# Substitutions in a nanobody directed at flap endonuclease Xni

The target comes from the 5'-3' exonuclease domain of flap endonuclease Xni of *Pseudoalteromonas translucida*.

Target sequence: EQKKLVEFWAFAGDKTNDIPGVKGIGTKSAQLLVNNYSSVEDALNDDALSASLRKKLTENMDMYVISKQLVSLRTDINLGFSLKQLRL

The site comprises a loop from K15 to K23, a mostly nonpolar helical surface formed by M63, I66, Q69, L70 and L73, and a second loop from R74 to D76. The binder is a 116-residue nanobody.

Starting sequence: EVQLVESGGGLVQPGRSLTLSCAASGFTISNYYMGWYRQAPGKQRELVAAINRKYIIYADSVKGRFTISRDNAKNSIYLQMNSLRPEDTALYYCAAISMGSRHAYWGQGTQVTVSS

Here is the predicted structure of the unmutated complex.
């Protein structure tokens, strides 16, 4: 559940929380990817993956990786980490 | 033209310190998520630390030892690396992440080697 949320935000991004996401992937496509595949590698190995989604993922793999890392650190310890940063 | 130039890498003994610098040109860093990533041979590139106007984030492996900072007047970011360990050996990259274009710009990297 939490891993699927991390993947969803890694794809779709979140302007409010400064998560960039993957260019051209919005909420609907992110939900489709998370619901049908356990990983980006799984999605790319499925010949049935649309050419449009395949292109967006392959051309923007670095942004997916960056976004996933940003979400993971925020999601896991976000409030505690942020409160420590603000007190300093 | 967007450029990121890292400097400050080198060979150091365990327990010693280094400061990395990244000078940016072609854009103003205050509007970007700026970060340090590293890649050791045979490993994936991993986030070390990131900073924007709102947040500072560290990887768990460097918490308490590394400090990222930003100097908007010099359009630069820094990474203070204390208590260095052999496992910190890697090529260290400066990154600028644009929220608008959803694109990352990377420097060429500066090598840090921690060895006896």
């Amino acid at each position: 559940e939490q891993k699927k949320l991390v993947e969803f935000w890694a794809f779709a991004g979140d302007k409010t929380n400064d998560i960039p996401g993957v260019k051209g992937i919005g909420t609907k496509s992110a939900q489709l990817l998370v619901n049908n595949y356990s990983s980006v590698e799984d999605a790319l190995n499925d010949d049935a993956l649309s050419a449009s989604l395949r292109k967006k993922l392959t051309e923007n793999m670095d942004m997916y990786v960056i976004s996933k890392q940003l979400v993971s650190l925020r999601t896991d310890i976000n409030l505690g980490f942020s409160l420590k940063q603000l007190r300093l | 033209e967007v450029q990121l130039v890292e400097s400050g890498g080198g060979l150091v003994q365990p327990g010693r310190s280094l400061t990395l610098s990244c000078a940016a040109s072609g854009f103003t860093i205050s509007n970007y998520y700026m970060g340090w990533y590293r890649q050791a041979p045979g490993k994936q590139r991993e986030l070390v630390a990131a900073i924007n106007r709102k947040y500072i984030i560290y990887a768990d492996s460097v918490k308490g030892r590394f400090t990222i900072s930003r100097d908007n007047a010099k359009n630069s970011i820094y990474l203070q690396m204390n208590s260095l360990r052999p496992e910190d050996t890697a090529l260290y990259y400066c990154a600028a992440i644009s929220m608008g274009s959803r694109h990352a710009y990377w420097g060429q990297g500066t090598q840090v080697t921690v060895s006896s």

Numbering is sequential along each chain, with no antibody scheme applied, and residues belong to the binder unless marked as the target's. All structures, and the effect of every substitution, are inferred from computation rather than measured.

## 1. Positions 52, 55 and 57

Following the substitutions N to Y at position 52, Y to N at 55 and I to L at 57, predicted binding is slightly reduced. Y52 rests against target D18 without the hydrogen bond that N52 makes. N55 bonds to that aspartate but loses the tyrosine's hold on target R74, while position 57 exchanges target L73 for L70. These CDR2 effects cannot be separated, and the starting design stays.

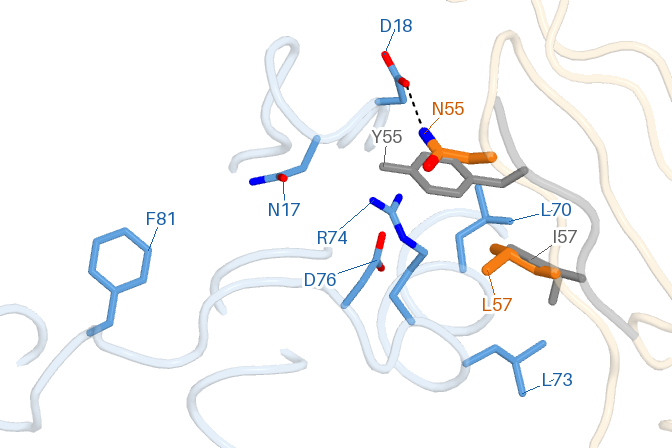
Y to N at position 55 and I to L at 57, with old side chains gray, new ones orange and target residues, including D18, L70 and R74, blue. The close-ups each come from a single predicted structure, whose polar contacts are dashed; only those that persist from model to model count as bonds in the text.

## 2. Position 99

If M to S at position 99 goes ahead, the starting design is predicted to be outperformed as a binder. In CDR3, serine keeps methionine's contacts with target D18 and P20 but gives up target I19. Meanwhile N52 and K54 gain hydrogen bonds to target N17, suggesting that a smaller side chain lets CDR2 settle against the loop. S99 is carried forward.

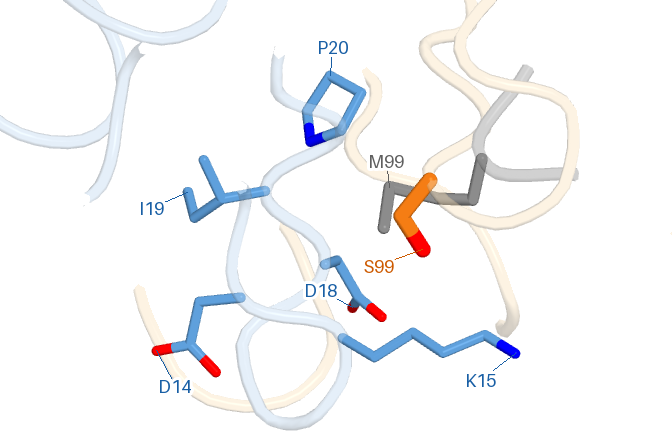
M to S at position 99, beside target D18, I19 and P20.

## 3. Position 53

R to H at position 53 leaves predicted binding much as it is. Arginine only grazes target D18 here, whereas histidine hydrogen-bonds to it, but K54 loses its bond to target N17. The gain and loss may cancel, and R53 remains.

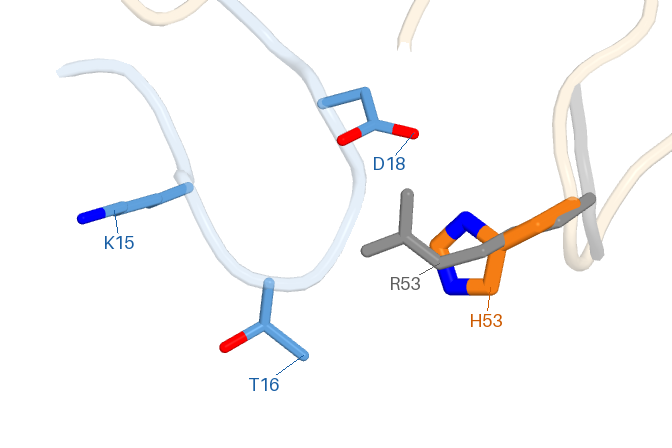
R to H at position 53, near target K15, T16 and D18.

## 4. Positions 53, 54 and 58

Relative to the best design so far, combining R to W at position 53, K to E at 54 and Y to I at 58 is predicted to strongly disfavor complex formation. Beforehand, K54 hydrogen-bonds to target N17, and the other two lie at the interface's edge. The candidate cannot be placed reliably on the target, so no new contacts explain the decline. It is set aside.

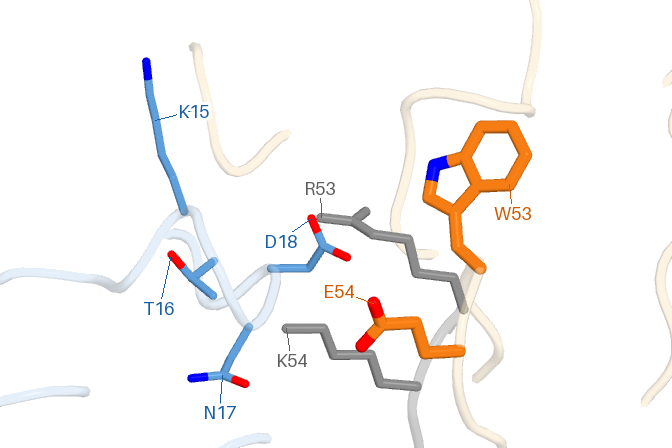
R to W at position 53 and K to E at 54, with target T16, N17 and D18.

## 5. Positions 31, 52 and 104

Following N to S at position 31, N to K at 52 and A to L at 104, computed binding is greatly reduced, and none is kept. Of the original residues, only N52 is closely engaged, bonding to target D18 and the backbone of target N17. Its loss is a plausible cause, but the new complex is too uncertain to confirm this.

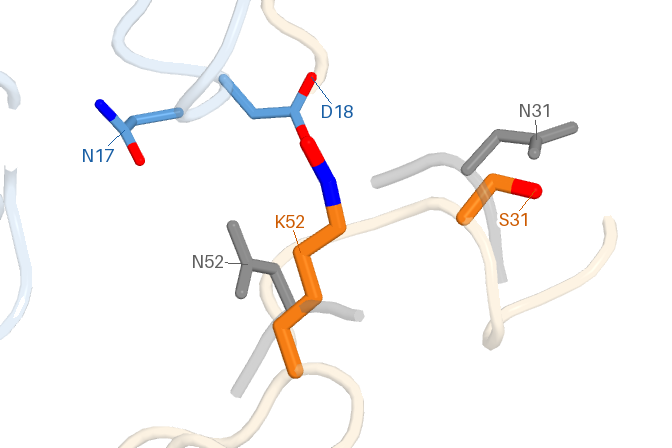
N to S at position 31 and N to K at 52, with target N17 and D18.

## 6. Positions 55, 57 and 101

If Y to D at position 55, I to N at 57 and S to E at 101 are made together, the best design so far is expected to be outperformed by a wide margin. D55 replaces tyrosine's hydrogen bond to target R74 with a salt bridge, pairing opposite charges. N57 stays against target L73 and R74 but leaves target L70, which framework L47 now reaches. Y33 also gains a hydrogen bond to target R74.

E101, like serine, makes no stable target contact, so the benefit probably arises around the arginine. All three substitutions are carried forward.

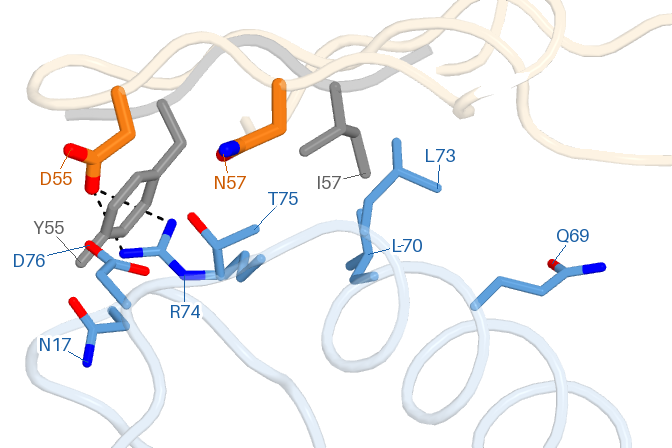
Y to D at position 55 and I to N at 57, beside target L70, L73, R74 and D76.

## 7. Position 102

What R to W at position 102 does to predicted binding is strengthen it. Tryptophan preserves the hydrogen bond to the backbone of target P20 and the packing against target P20 and K23, and extends to target V22. Its broad, uncharged ring may suit this stretch better than a positive charge beside a lysine. K54 regains its bond to target N17, and the S99 backbone bonds to target K15. W102 is retained.

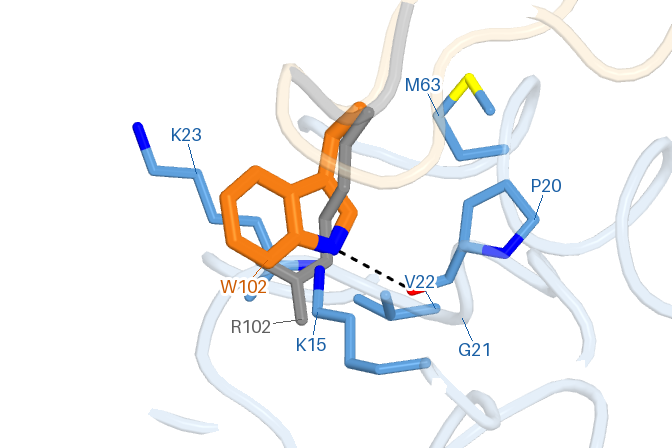
R to W at position 102, beside target P20, V22 and K23.

## 8. Position 59

Relative to the best design so far, A to M at position 59 seems to leave modelled complex formation unaffected. Both side chains merely brush target L73, so the extra length apparently adds no useful packing. A59 stays.

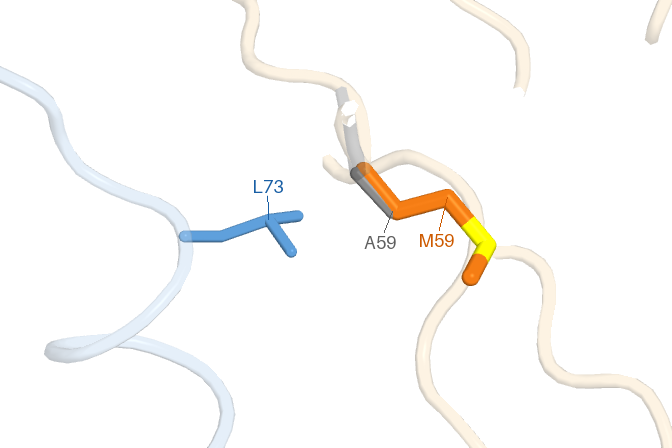
A to M at position 59, near target L73.

## 9. Position 57

Following N to I at position 57, predicted binding is reduced. The restored isoleucine reaches target L70 again, but L47 loses that contact, Y33 its bond to target R74, and Y37 its packing against target Q69. This reversal isolates a contribution from N57, which is kept and appears to help by accommodating its neighbours.

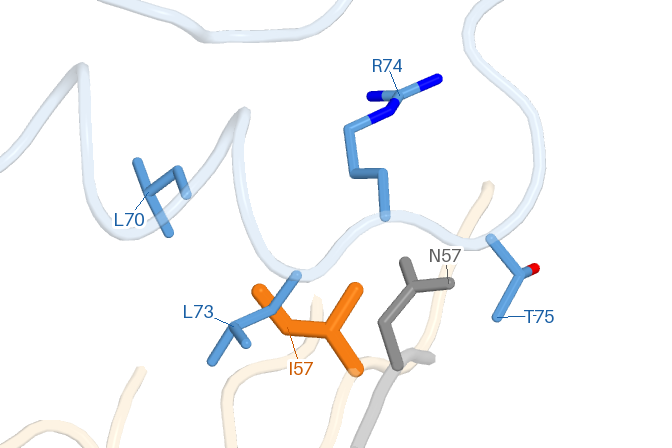
N to I at position 57, beside target L70, L73 and R74.

## 10. Position 52

If N to H at position 52 goes ahead, the best design so far is predicted to remain the better binder. Histidine still hydrogen-bonds to target D18 but no longer to the backbone of target N17, and K54 loses its bonds to target T16 and N17. The ring probably fits this loop less well than the compact amide.

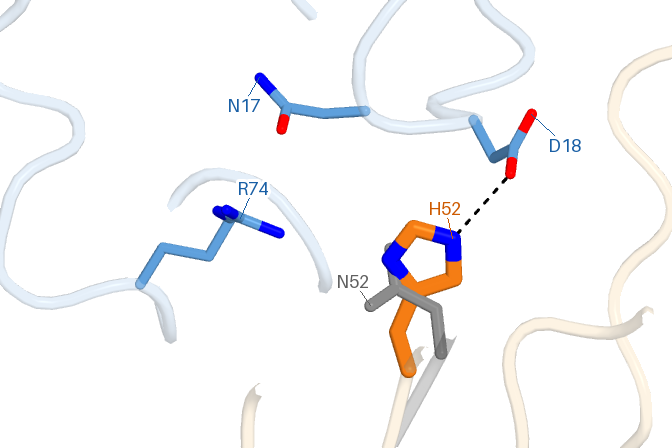
N to H at position 52, with target N17, D18 and R74.

## 11. Positions 52, 99 and 102

Together, N to Q at position 52, S to M at 99 and W to N at 102 weaken predicted binding greatly. Q52 loses the bond to the backbone of target N17, and M99 spreads onto target I19, from which Y33 withdraws. N102 adds bonds to the target backbone but gives up packing against target P20 and V22. The added bonds seem not to compensate, though no single substitution can be blamed. None is kept.

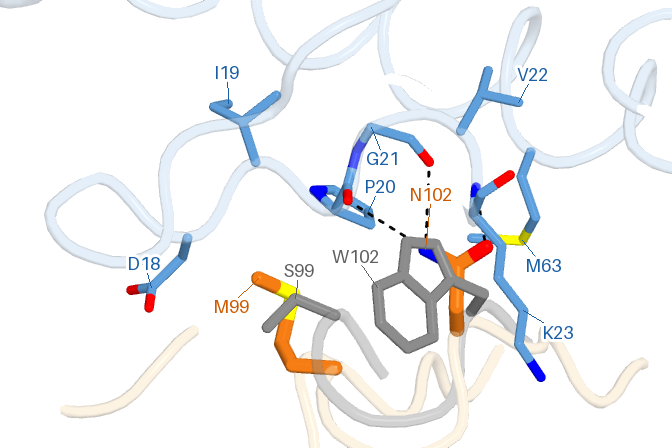
S to M at position 99 and W to N at 102, along target D18 to K23.

## 12. Positions 33, 55 and 102

Relative to the best design so far, combining Y to I at position 33, D to Y at 55 and W to R at 102 seems to strongly disfavor the modelled complex. Target R74 loses both the hydrogen bond from Y33 and the salt bridge from D55, while R102 does not reach target V22. Any of these losses may contribute, and the candidate is dropped.

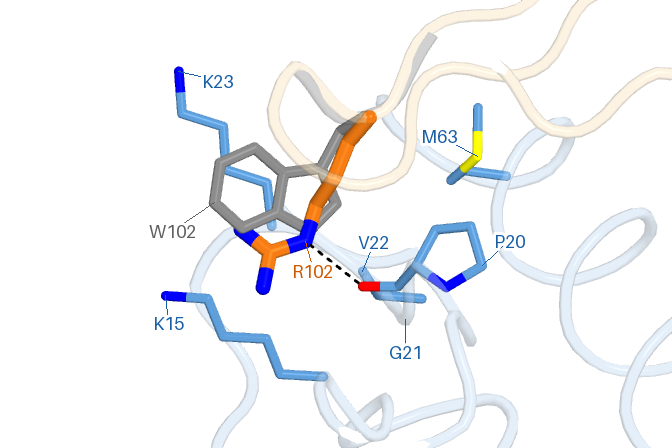
W to R at position 102, with target P20, V22 and K23.

## 13. Position 99

Following S to L at position 99, computed binding is reduced. Leucine lies against target K15, D18 and P20, but the backbone hydrogen bond to that lysine disappears, as does the bond from K54 to target N17. As with methionine, bulk here seems to disturb neighbouring contacts. S99 stays.

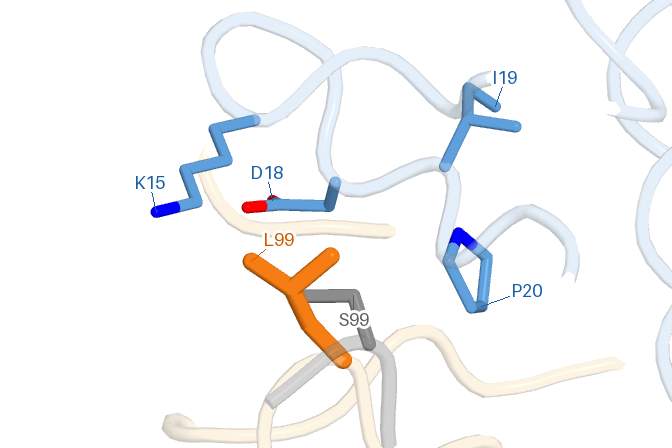
S to L at position 99, beside target K15, D18 and P20.

## 14. Position 59

If A to F at position 59 is made, the best design so far is expected to remain slightly the better binder. Like alanine, phenylalanine scarcely meets target L73, while bonds from N52 and K54 to target N17 are lost. The small cost may therefore be indirect.

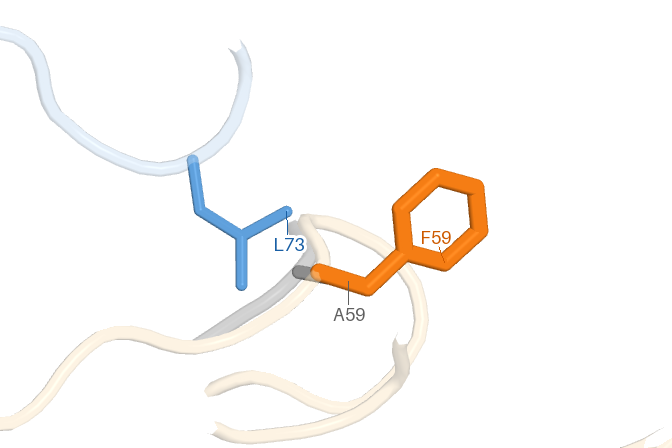
A to F at position 59, near target L73.

## 15. Position 53

What R to Q at position 53 does to predicted binding is weaken it severely. In the best design so far, R53 forms a salt bridge with target D18, which neutral glutamine cannot supply. Histidine's tolerance in an earlier background cautions against invoking charge alone, and this candidate yields no dependable structure to settle the matter. R53 stays.

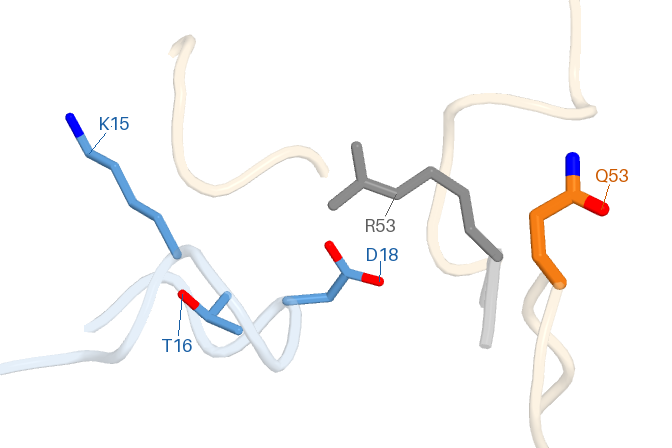
R to Q at position 53, with target K15, T16 and D18.

## 16. Positions 99, 102 and 103

Relative to the best design so far, combining S to A at position 99, W to R at 102 and H to K at 103 seems to leave predicted complex formation unaffected. Alanine keeps serine's packing against target D18 and P20, R102 loses target V22 but meets target M63, and position 103 remains peripheral. The contacts do not clearly explain why losing tryptophan is tolerated here. The candidate is not adopted.

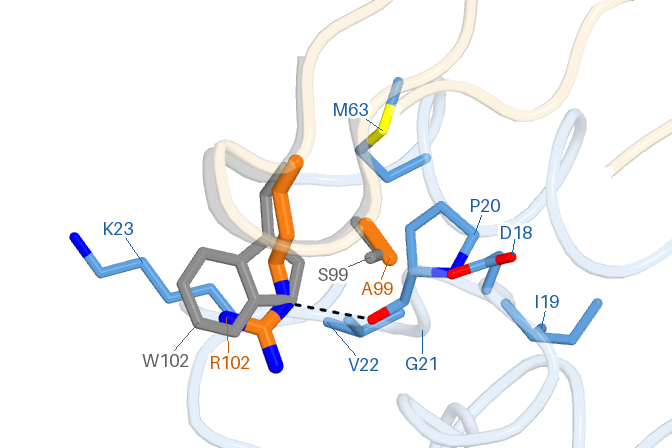
S to A at position 99 and W to R at 102, with target D18, P20, K23 and M63.

## 17. Position 54

Following K to Y at position 54, predicted binding is essentially unaltered. Tyrosine hardly engages the target and forfeits lysine's hydrogen bonds to target T16 and N17, which suggests that those bonds are dispensable in themselves. K54 remains.

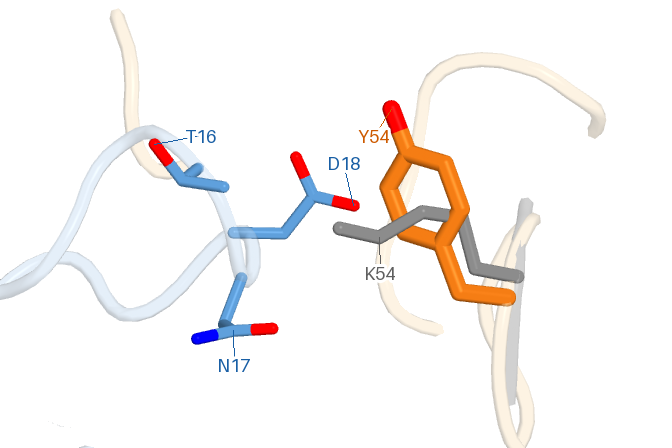
K to Y at position 54, near target T16, N17 and D18.

## 18. Position 103

If H to L at position 103 goes ahead, the best design so far is predicted to be roughly matched. Either residue only skims target M63, probably too lightly for its chemistry to matter. H103 remains.

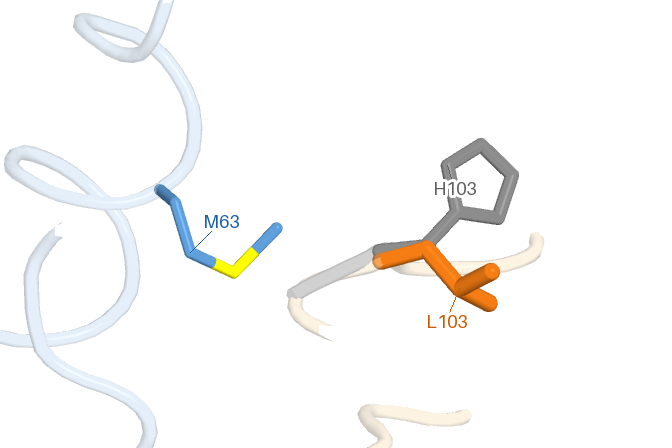
H to L at position 103, near target M63.

## What the target wants from a binder

The best design overall is candidate 7, predicted to bind far better than the start and with a confidently modelled interface. Its changed residues are D55, N57, S99, E101 and W102.

Final sequence: EVQLVESGGGLVQPGRSLTLSCAASGFTISNYYMGWYRQAPGKQRELVAAINRKDINYADSVKGRFTISRDNAKNSIYLQMNSLRPEDTALYYCAAISSGEWHAYWGQGTQVTVSS

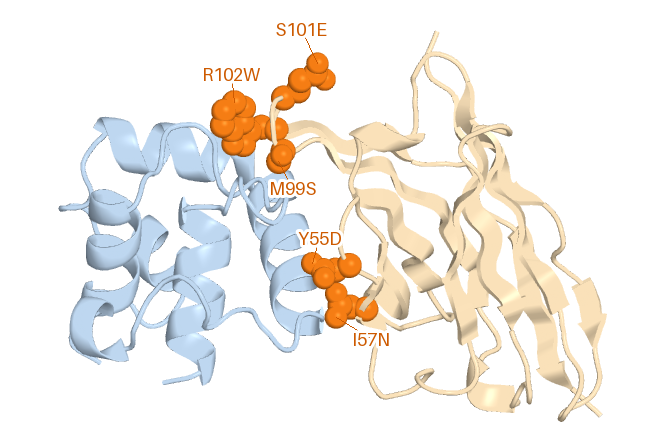
The final complex, with the target pale blue, the binder pale orange and side chains that differ from the start as orange spheres.

The predictions favor polar partners for the target's charged loop residues: a compact asparagine at 52 and arginine at 53 for target D18, and aspartate at 55 and tyrosine at 33 for target R74, although the last two are never varied alone. They also favor asparagine over isoleucine at 57, a small residue at 99, and tryptophan at 102 against target P20 to K23, with arginine tolerated there in one combination. Y37, L47, I97 and W106, all left unvaried, cover the helical surface with aromatic and aliphatic side chains.

The variants tried at 54, 59 and 103 offer no predicted gain. The changes to avoid, on this computed evidence, are bulk at 99, larger residues at 52, isoleucine at 57 and glutamine at 53.